Substitutions in an antibody against a phage gp6-like connector protein

The target is a phage gp6-like head-tail connector protein from Rhizobiaceae. Its site is a helical surface where charged side chains mix with histidines and a few hydrophobic residues.

Target sequence: MDQTRRFDDLDGGEAAGTARLNLEARMTVLEIVSITSLAMALDTSENANVDHAKGIASLILDTVHHRCRELGMTDEGSQSAHRYADELLSTALLSLYPNG

The starting antibody Fv, with its heavy and light variable domains: VH: DVQLQESGPSLVKPSQTLSLTCSVTGDSITSNEWSWIRKFPGNRLEYMGYVNRDGNTVYNPSLKSRISITRDTSKNQYYLDLNSVTTEDTATYYCANDSLAYWGQGTLVTVSA VL: DIVLTQSPATLSVTPGNSVSLSCRASQSVETILHWYQQKSHESPRLLIKYASLSMSGIPSRFSGSGSGTDFTLSINSVETEDFGMYFCQQDATSSLTFGGGTKLEIK

Predicted complex (target, then binder):
């Protein structure tokens, strides 16, 4: 994926590589922040912790699904969005409840 | 606490329009998306379509030429119209929310001459 | 359309034993597959969303697993109230479809 860059910063070859690296770094930070925030939100009670966390995960996935339909996304686009959300949620759930 | 209840005729003649009402309590009709599903004899389930929060509809392609889903926000109800029915449309019809977590009790509609 | 094939069509079990119900999709649905129970004269009851996420109030003896095309609903130590029909359902595409069902009956 090509990245936008600031024309006043660098020459063409290094500017394109730097912009892509910057975007990748920003996406990595957002991913870490999202997973950490999900783990904190999913850790709400001790007695029914995994069941409650699964309920929250289901609501998040439903919200992604509904929004993709509202935006008129293709089936492929919606599935890609679901896969990414599912990866984040699964990472958070495994960190809190490694045995399921 | 969301509750849905289907109502309408239990017998419809072939070639006529099957019309059903779903009454919703515990939620506003404009706050959610609302579906129709049917179960044929022999336990086969078919998703028919839904109406979204903006009043727009999405239909199962197999029914697209015959189906209409509408709503009346003042009555907190939504409706199914299925045109040109045949005996193959005999089924138990359910209304449900979009996540299919809340279902009505179902109403059997028989299409017979 | 994505065809969901459930097997077996009928599963006879003695209460107390464990069972597994299979759902196979004709193409990948990722994890966008859900499980329902329907007892005689009742509406479908949502058990599991997104392959493995159990709904609130569902007994812990019910669990779901799988991704892609192969999915399993497991019931550990079947109880008499568990007998009835079980359906899988996908909405990974705009054409939402159900499986043909598995009837769980007393042996």
């Amino acid at each position: 994926m090509d990245q936008t860059r600031r024309f006043d910063d660098l020459d063409g070859g290094e500017a394109a590589g730097t912009a892509r690296l910057n975007l990748e770094a920003r996406m990595t930070v957002l991913e870490i922040v999202s997973i950490t925030s999900l783990a904190m939100a999913l850790d709400t009670s001790e007695n029914a912790n995994v069941d409650h966390a699964k309920g929250i995960a289901s609501l998040i996935l439903d919200t992604v699904h509904h929004r993709c339909r509202e935006l008129g996304m293709t089936d492929e686009g919606s599935q890609s969005a679901h896969r990414y959300a599912d990866e984040l949620l699964s990472t958070a759930l495994l960190s809190l409840y490694p045995n399921g | 606490d969301v509750q849905l209840q289907e109502s309408g005729p239990s017998l419809v003649k072939p070639s006529q329009t099957l019309s059903l009402t779903c009454s919703v309590t515990g939620d506003s009709i404009t706050s959610n998306e609302w579906s129709w599903i049917r179960k044929f004899p022999g336990n086969r389930l078919e998703y028919m379509g839904y109406v979204n929060r903006d009043g727009n509809t999405v239909y199962n392609p197999s029914l697209k030429s015959r189906i209409s889903i509408t709503r009346d926000t003042s009555k907190n109800q939504y409706y199914l119209d299925l045109n040109s029915v045949t005996t193959e449309d005999t089924a138990t019809y359910y209304c449900a929310n979009d996540s299919l977590a809340y279902w009505g009790q179902g109403t059997l509609v028989t299409v017979s001459a | 359309d994505i065809v969901l094939t459930q097997s077996p069509a009928t599963l006879s079990v003695t209460p107390g034993n464990s069972v597994s119900l299979s759902c196979r999709a004709s193409q990948s649905v990722e994890t966008i597959l859900h499980w329902y129970q329907q007892k005689s004269h009742e509406s479908p009851r949502l058990l599991i969303k997104y392959a493995s996420l159990s709904m609130s109030g569902i007994p812990s003896r019910f669990s779901g697993s799988g991704s892609g095309t192969d999915f399993t609903l497991s019931i550990n130590s079947v109880e008499t109230e568990d007998f009835g029909m079980y359906f899988c359902q996908q909405d990974a595409t705009s054409s939402l479809t159900f499986g043909g069902g598995t009837k769980l009956e007393i042996k």

All structures and outcomes here are predictions rather than measurements, and real binding may differ. Numbering runs sequentially along each chain, not by an antibody scheme. Antibody residues are marked heavy or light, and unmarked residues belong to the target. Each design is compared with the parent sequence, the best one so far.

Could light E30D, which shortens a CDR-L1 glutamate salt-bridged to the target's Arg83, cost the antibody some of its grip? No, the predicted grip tightens. Light Asp30 keeps the bridge and adds a hydrogen bond to Gln79, which also trades its bond to the light Ala92 backbone for one to the light Ser28 backbone. The shorter acid may let the loop sit closer. This design becomes the parent sequence.

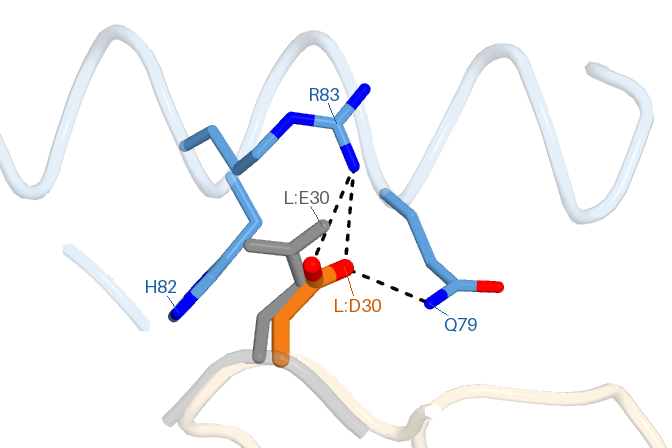
Light E30D, with the old side chain in gray, the new one in orange, and target Gln79, His82 and Arg83 in blue. Throughout, dashed lines are the polar contacts of just the one model drawn; a bond that most other predictions lack is treated as absent in the text.

Light L96Y replaces a CDR-L3 leucine that has no lasting contact with the target: keep or toss? Either, as predicted binding is about the same. The tyrosine hydrogen-bonds to His65 and Arg69, but these bonds may only repay the cost of displacing water. The parent sequence stands.

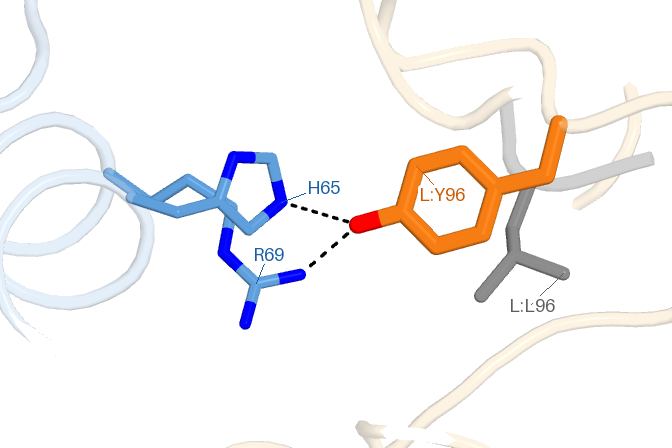
Light L96Y beside target His65 and Arg69.

Suppose heavy D98Y and light T93S were present, replacing a CDR-H3 aspartate that grazes His66 and a CDR-L3 threonine resting on Asp75. Would the antibody bind more poorly? No, it is predicted to bind about as well. The tyrosine lies against His66, and Arg69 bonds to the backbones of light Ser93 and light Asp91 while losing its salt bridge to heavy Glu33. Gains and losses may cancel, and the pair is not kept.

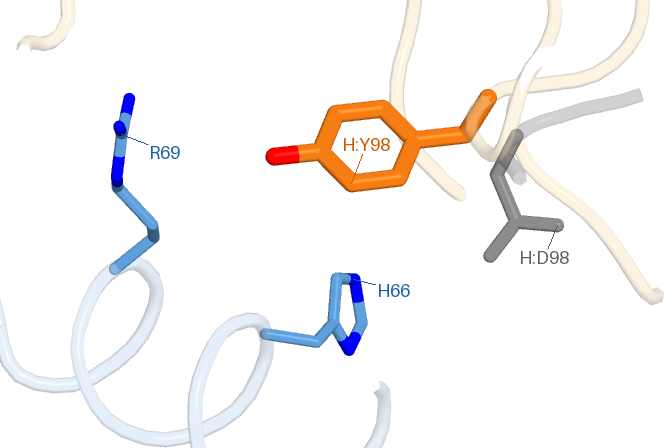
Heavy D98Y with target His66 and Arg69.

What is the verdict on light L53F, at a CDR-L2 leucine lying against Lys54, Ala57 and Ser58? Detrimental, in the prediction. The ring keeps those neighbors and reaches Leu61 and Leu93, but light Ser28 and light Asp30 lose their hydrogen bonds to Gln79. In this parent sequence, fitting the ring may disturb CDR-L1, and the leucine stays.

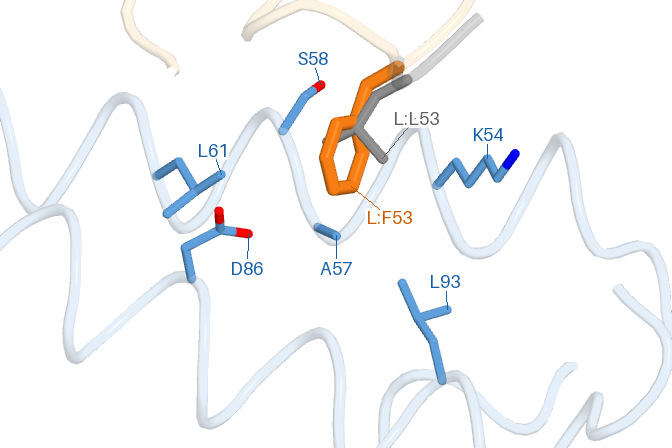
Light L53F among target Lys54, Ala57, Ser58, Leu61 and Leu93.

Might light L53V, which shrinks that same leucine, make the antibody a weaker binder? Yes, it is predicted to be weaker. Valine still touches Lys54 and Ser58 but loses Ala57, probably because it is too short to cover the patch. It is set aside.

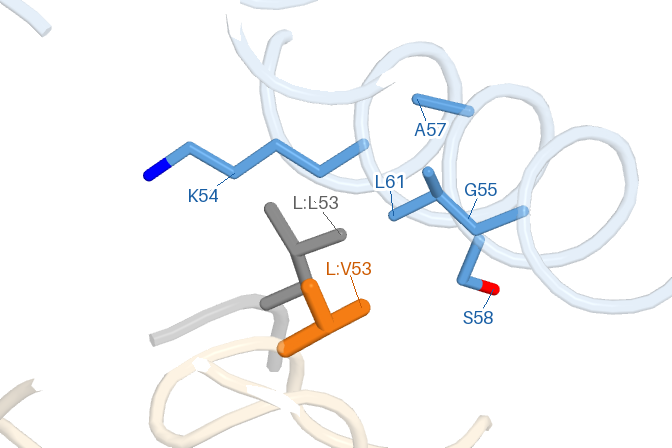
Light L53V near target Lys54, Ala57 and Ser58.

Does light S54Q, at a CDR-L2 serine that only brushes the target's Lys54, improve binding, or is it a liability? Neither; it is modelled as neutral. Glutamine merely skims Asp51 and Lys54, suggesting a position too peripheral to matter much. The parent sequence is unchanged.

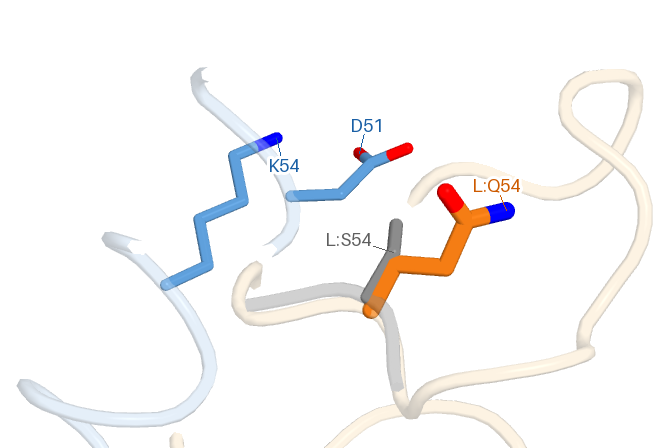
Light S54Q with target Asp51 and Lys54.

Could light Y50Q with light A92P cost some grip? The CDR-L2 tyrosine nestles among Ser58, Leu61, Asp62 and His82 and hydrogen-bonds to the side chain and backbone of Asp62, while the CDR-L3 alanine touches Gln79. Yes, the predicted grip loosens greatly, and the pair is dropped. No reliable bound arrangement emerges, so new contacts are unknown. Losing the ring or constraining CDR-L3 with proline could each be responsible.

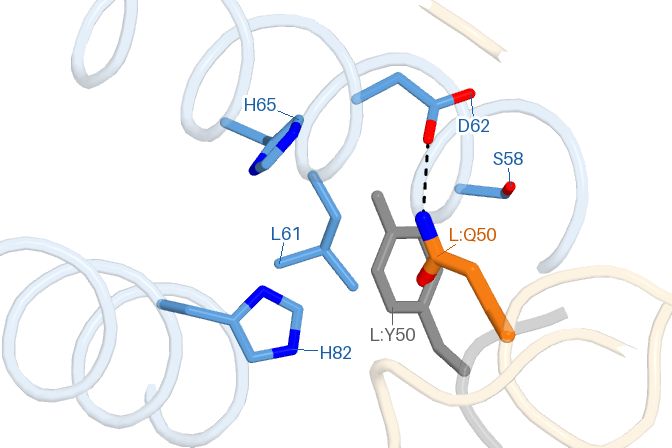
Light Y50Q with target Ser58, Leu61, Asp62 and His82.

Light Y50Q, L53Q and T93R together replace the tyrosine on Asp62, the leucine on Ala57 and the threonine on Asp75: keep or toss? Toss; predicted binding is far worse. The antibody cannot be placed with confidence. Swapping two CDR-L2 packing residues for flexible, polar ones is a plausible cause, though the arginine may contribute.

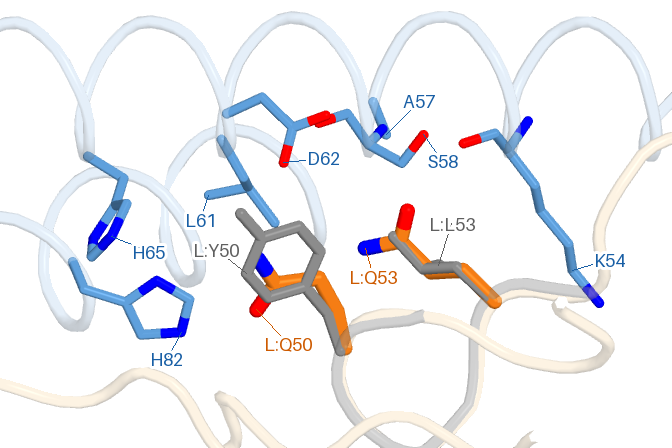
Light Y50Q and L53Q, laid onto the parent sequence's pose, with target Lys54, Ala57, Leu61, Asp62 and His82.

Suppose light I32Q, D91I and T93S were present, changing a CDR-L1 contact with His82 and CDR-L3 contacts with His65 and Asp75, respectively. Would this be a poorer binder? No, it is predicted to be a better one. Light Gln32 and light Ile91 keep the same partners, and light Ser93 now hydrogen-bonds to Asp75. That bond may help, as may having an uncharged surface against His65, but the credit cannot be divided. All three enter the parent sequence.

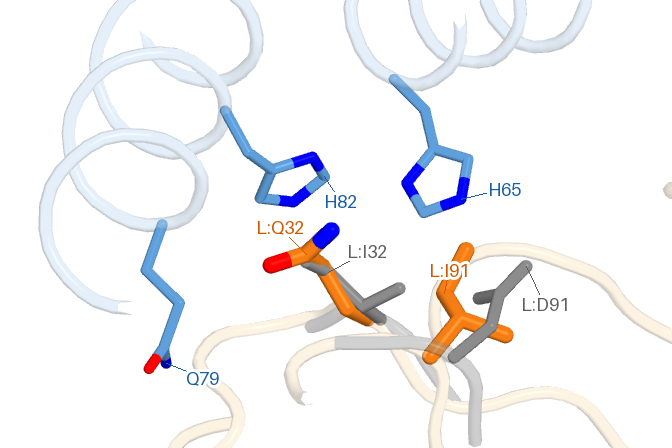
Light I32Q and D91I with target His65, Gln79 and His82.

What is the verdict on heavy D98F with light S52R and S93T? In the parent sequence, heavy Asp98 hydrogen-bonds to His66, light Ser52 in CDR-L2 grazes Lys54, and light Ser93 bonds to Asp75. The combination is predicted to be severely detrimental and is discarded. It gives no dependable complex, so contacts cannot explain the drop or assign it to one substitution.

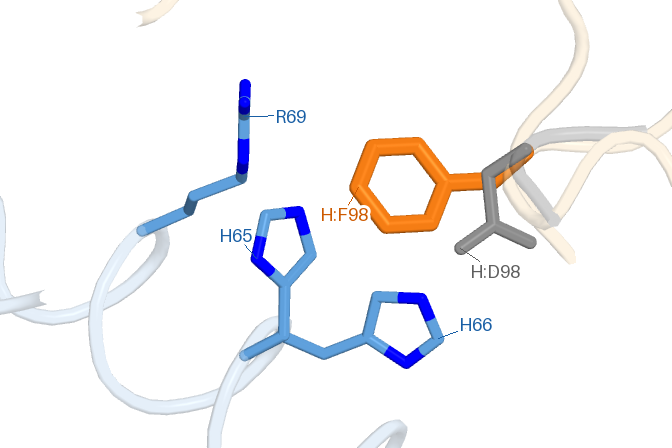
Heavy D98F, laid onto the parent sequence's pose, with target His65, His66 and Arg69.

Would light S52R with light L53F, at the serine skimming Lys54 and the leucine covering Lys54, Ala57 and Ser58, weaken binding? No, predicted binding is in fact stronger. Light Arg52 forms a salt bridge with Asp86 and a hydrogen bond with Ser90, while light Phe53 extends its packing to Leu93. Since L53F alone hurts an earlier parent sequence, the arginine may supply the gain or help seat the ring, although neither is tested alone in this background. Both are carried forward.

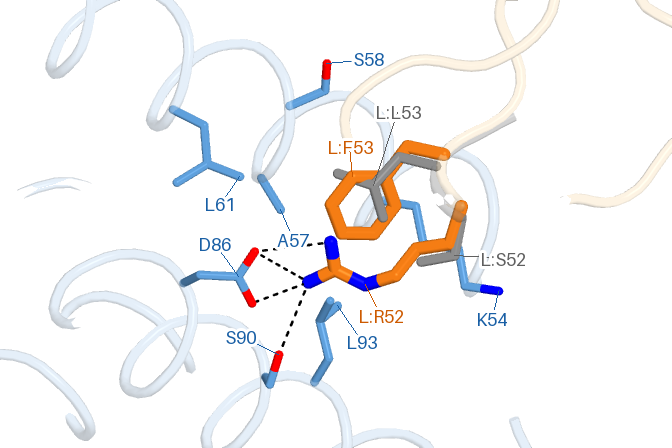
Light S52R and L53F with target Lys54, Ala57, Ser58, Asp86, Ser90 and Leu93.

Is light Q32L, at the glutamine resting on His82, an improvement or a liability? Neither, by the prediction. Leucine touches both His82 and Gln79, while light Phe53 gains Leu61 and light Tyr50 loses Ser58. Covering His82 may matter more than polarity here. The glutamine stays.

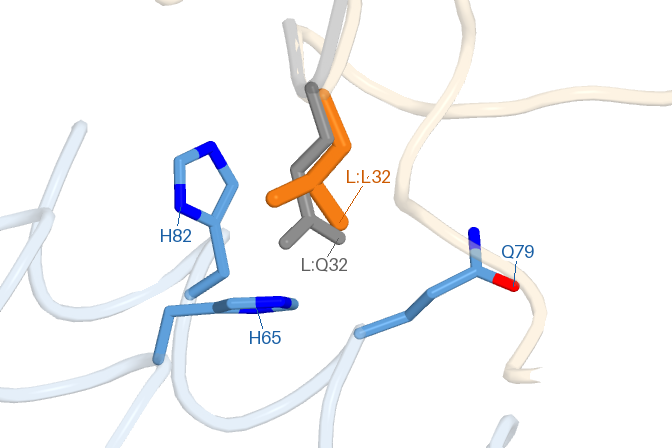
Light Q32L beside target His65, Gln79 and His82.

Could light Y50L, R52H and S93N loosen the grip, given that the old residues bond to Asp62, Asp86 and Asp75, respectively? Yes, the modelled grip loosens sharply, and the design is rejected. There is no trustworthy structure to inspect. Disturbing the partners of several target aspartates at once is a likely cause, with each substitution's share unknown.

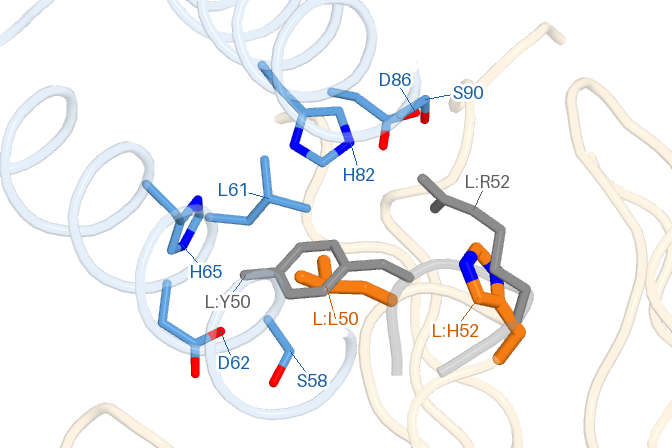
Light Y50L and R52H with target Leu61, Asp62, His82, Asp86 and Ser90.

Light Y50R changes only the tyrosine that bonds to Asp62 and the Leu61 backbone and touches Ser58 and His82: keep or toss? Toss; computed binding worsens greatly. Arginine forms a salt bridge with Asp62 and still touches Leu61, but the backbone hydrogen bonds and the contacts with Ser58 and His82 disappear. Light Phe53 also loses Leu93. A matching charge apparently cannot replace a flat ring with a well-placed hydroxyl.

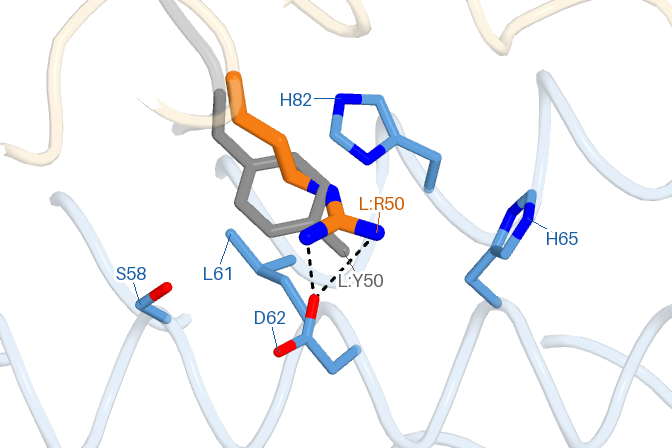
Light Y50R among target Ser58, Leu61, Asp62 and His82.

Suppose light D30N, F53Y and S93P replaced the aspartate paired with Arg83, the ring reaching Leu93 and the serine bonded to Asp75. Would binding suffer? Yes, it is expected to be far poorer. Light Asn30 touches Gln79, His82 and Arg83 without a salt bridge, light Tyr53 trades Leu93 for Leu61, and light Pro93 meets Arg69, Asp75 and Ser78 without a hydrogen bond. The added packing seems not to repay the lost polar bonds. None is retained.

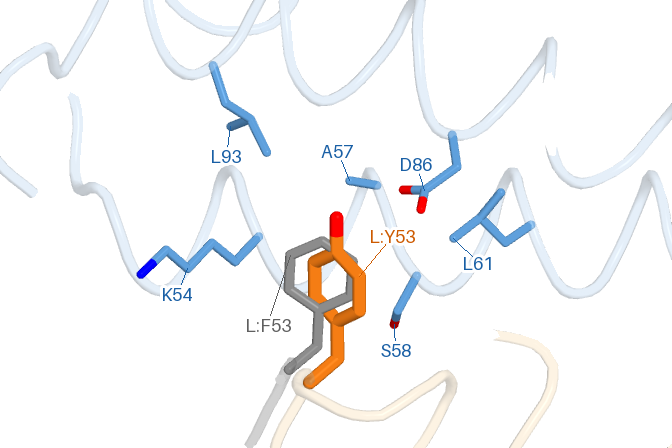
Light F53Y with target Lys54, Ala57, Ser58, Leu61 and Leu93.

What is the verdict on light A92D, at the alanine lying against Gln79? Strongly detrimental to predicted binding. The aspartate gains a hydrogen bond to Gln79, but neighboring light Ser93 loses its bond to Asp75. A negative charge may be unwelcome so near that target acid. The alanine remains.

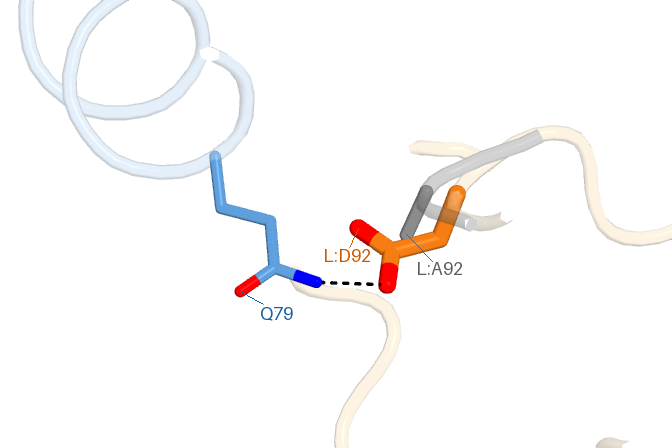
Light A92D next to target Gln79.

Might light Q32N, K49Q and F53Y make a weaker binder? They replace the glutamine on His82, a framework lysine salt-bridged to Asp62, and the phenylalanine on Ala57 and Leu93. Yes, a much weaker one is predicted, and the parent sequence stands. Light Asn32 hydrogen-bonds to His82 and light Tyr53 adds Leu61, while light Gln49 bonds to Ser58 in place of the bridge. The lost charge pair is a reasonable suspect, as is a hydroxyl beside the target's leucines, but neither is isolated.

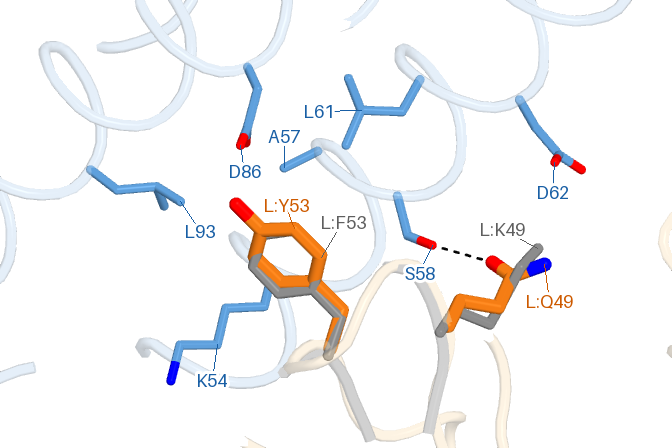
Light F53Y and K49Q with target Ser58, Leu61, Asp62 and Leu93.

Does light S93K, at the serine hydrogen-bonded to Asp75, help binding or hinder it? Neither; the computed effect is neutral. Lysine lies along Asp75 and hydrogen-bonds to Gln79, apparently an even exchange. The serine is kept.

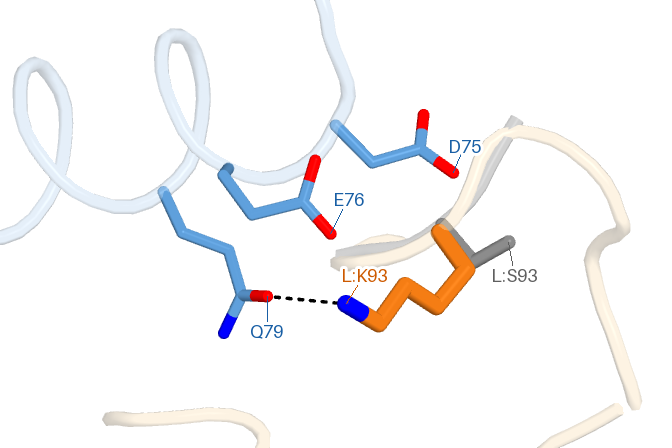
Light S93K with target Asp75, Glu76 and Gln79.

Which design is best overall? It is the one carrying light E30D, I32Q, S52R, L53F, D91I and T93S, with the heavy chain unchanged. It is predicted to bind far better than the starting antibody, with moderate confidence in the modelled interface.

Final sequence: VH: DVQLQESGPSLVKPSQTLSLTCSVTGDSITSNEWSWIRKFPGNRLEYMGYVNRDGNTVYNPSLKSRISITRDTSKNQYYLDLNSVTTEDTATYYCANDSLAYWGQGTLVTVSA VL: DIVLTQSPATLSVTPGNSVSLSCRASQSVDTQLHWYQQKSHESPRLLIKYARFSMSGIPSRFSGSGSGTDFTLSINSVETEDFGMYFCQQIASSSLTFGGGTKLEIK

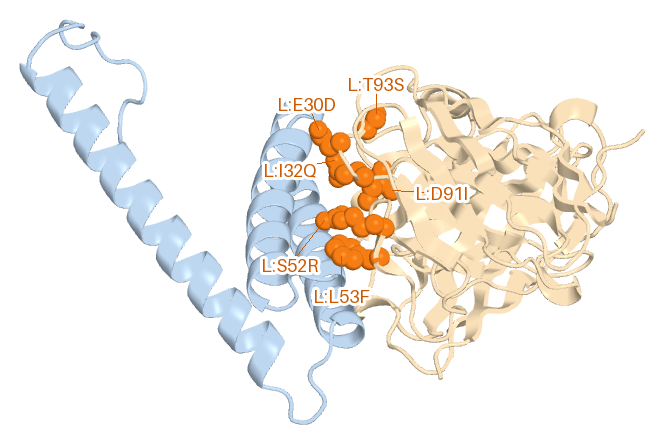
The whole final complex, with the target in pale blue, the antibody in pale orange, and side chains that differ from the start as orange spheres.

What does this target want from a binder? The predictions favor an interface carried mostly by the light chain and centered on light Tyr50, whose ring and hydroxyl engage the surface around Leu61, Asp62 and His82. Around it they favor complementary charges: light Asp30 for Arg83, light Lys49 for Asp62 and light Arg52 for Asp86. Light position 53 suits a sizable hydrophobic side chain, with phenylalanine favored only in a design that also has light Arg52. In CDR-L3, the favored set is hydrophobic light Ile91 on His65, small light Ala92 on Gln79, and the hydroxyls of light Ser93 and light Ser94 at Asp75. Heavy Glu33 and heavy Tyr50 hold Arg69, heavy Arg53 pairs with Glu70, and heavy Asp98 bonds to His66.

What should a design avoid? The predictions disfavor replacing light Tyr50, shrinking light position 53 to valine and putting aspartate at light position 92. Combinations that remove the salt bridge of light Asp30 or light Lys49 also fare badly. Light positions 32 and 93 tolerate some variety, but extra contacts alone do not ensure better predicted binding, especially when existing bonds are lost in making them.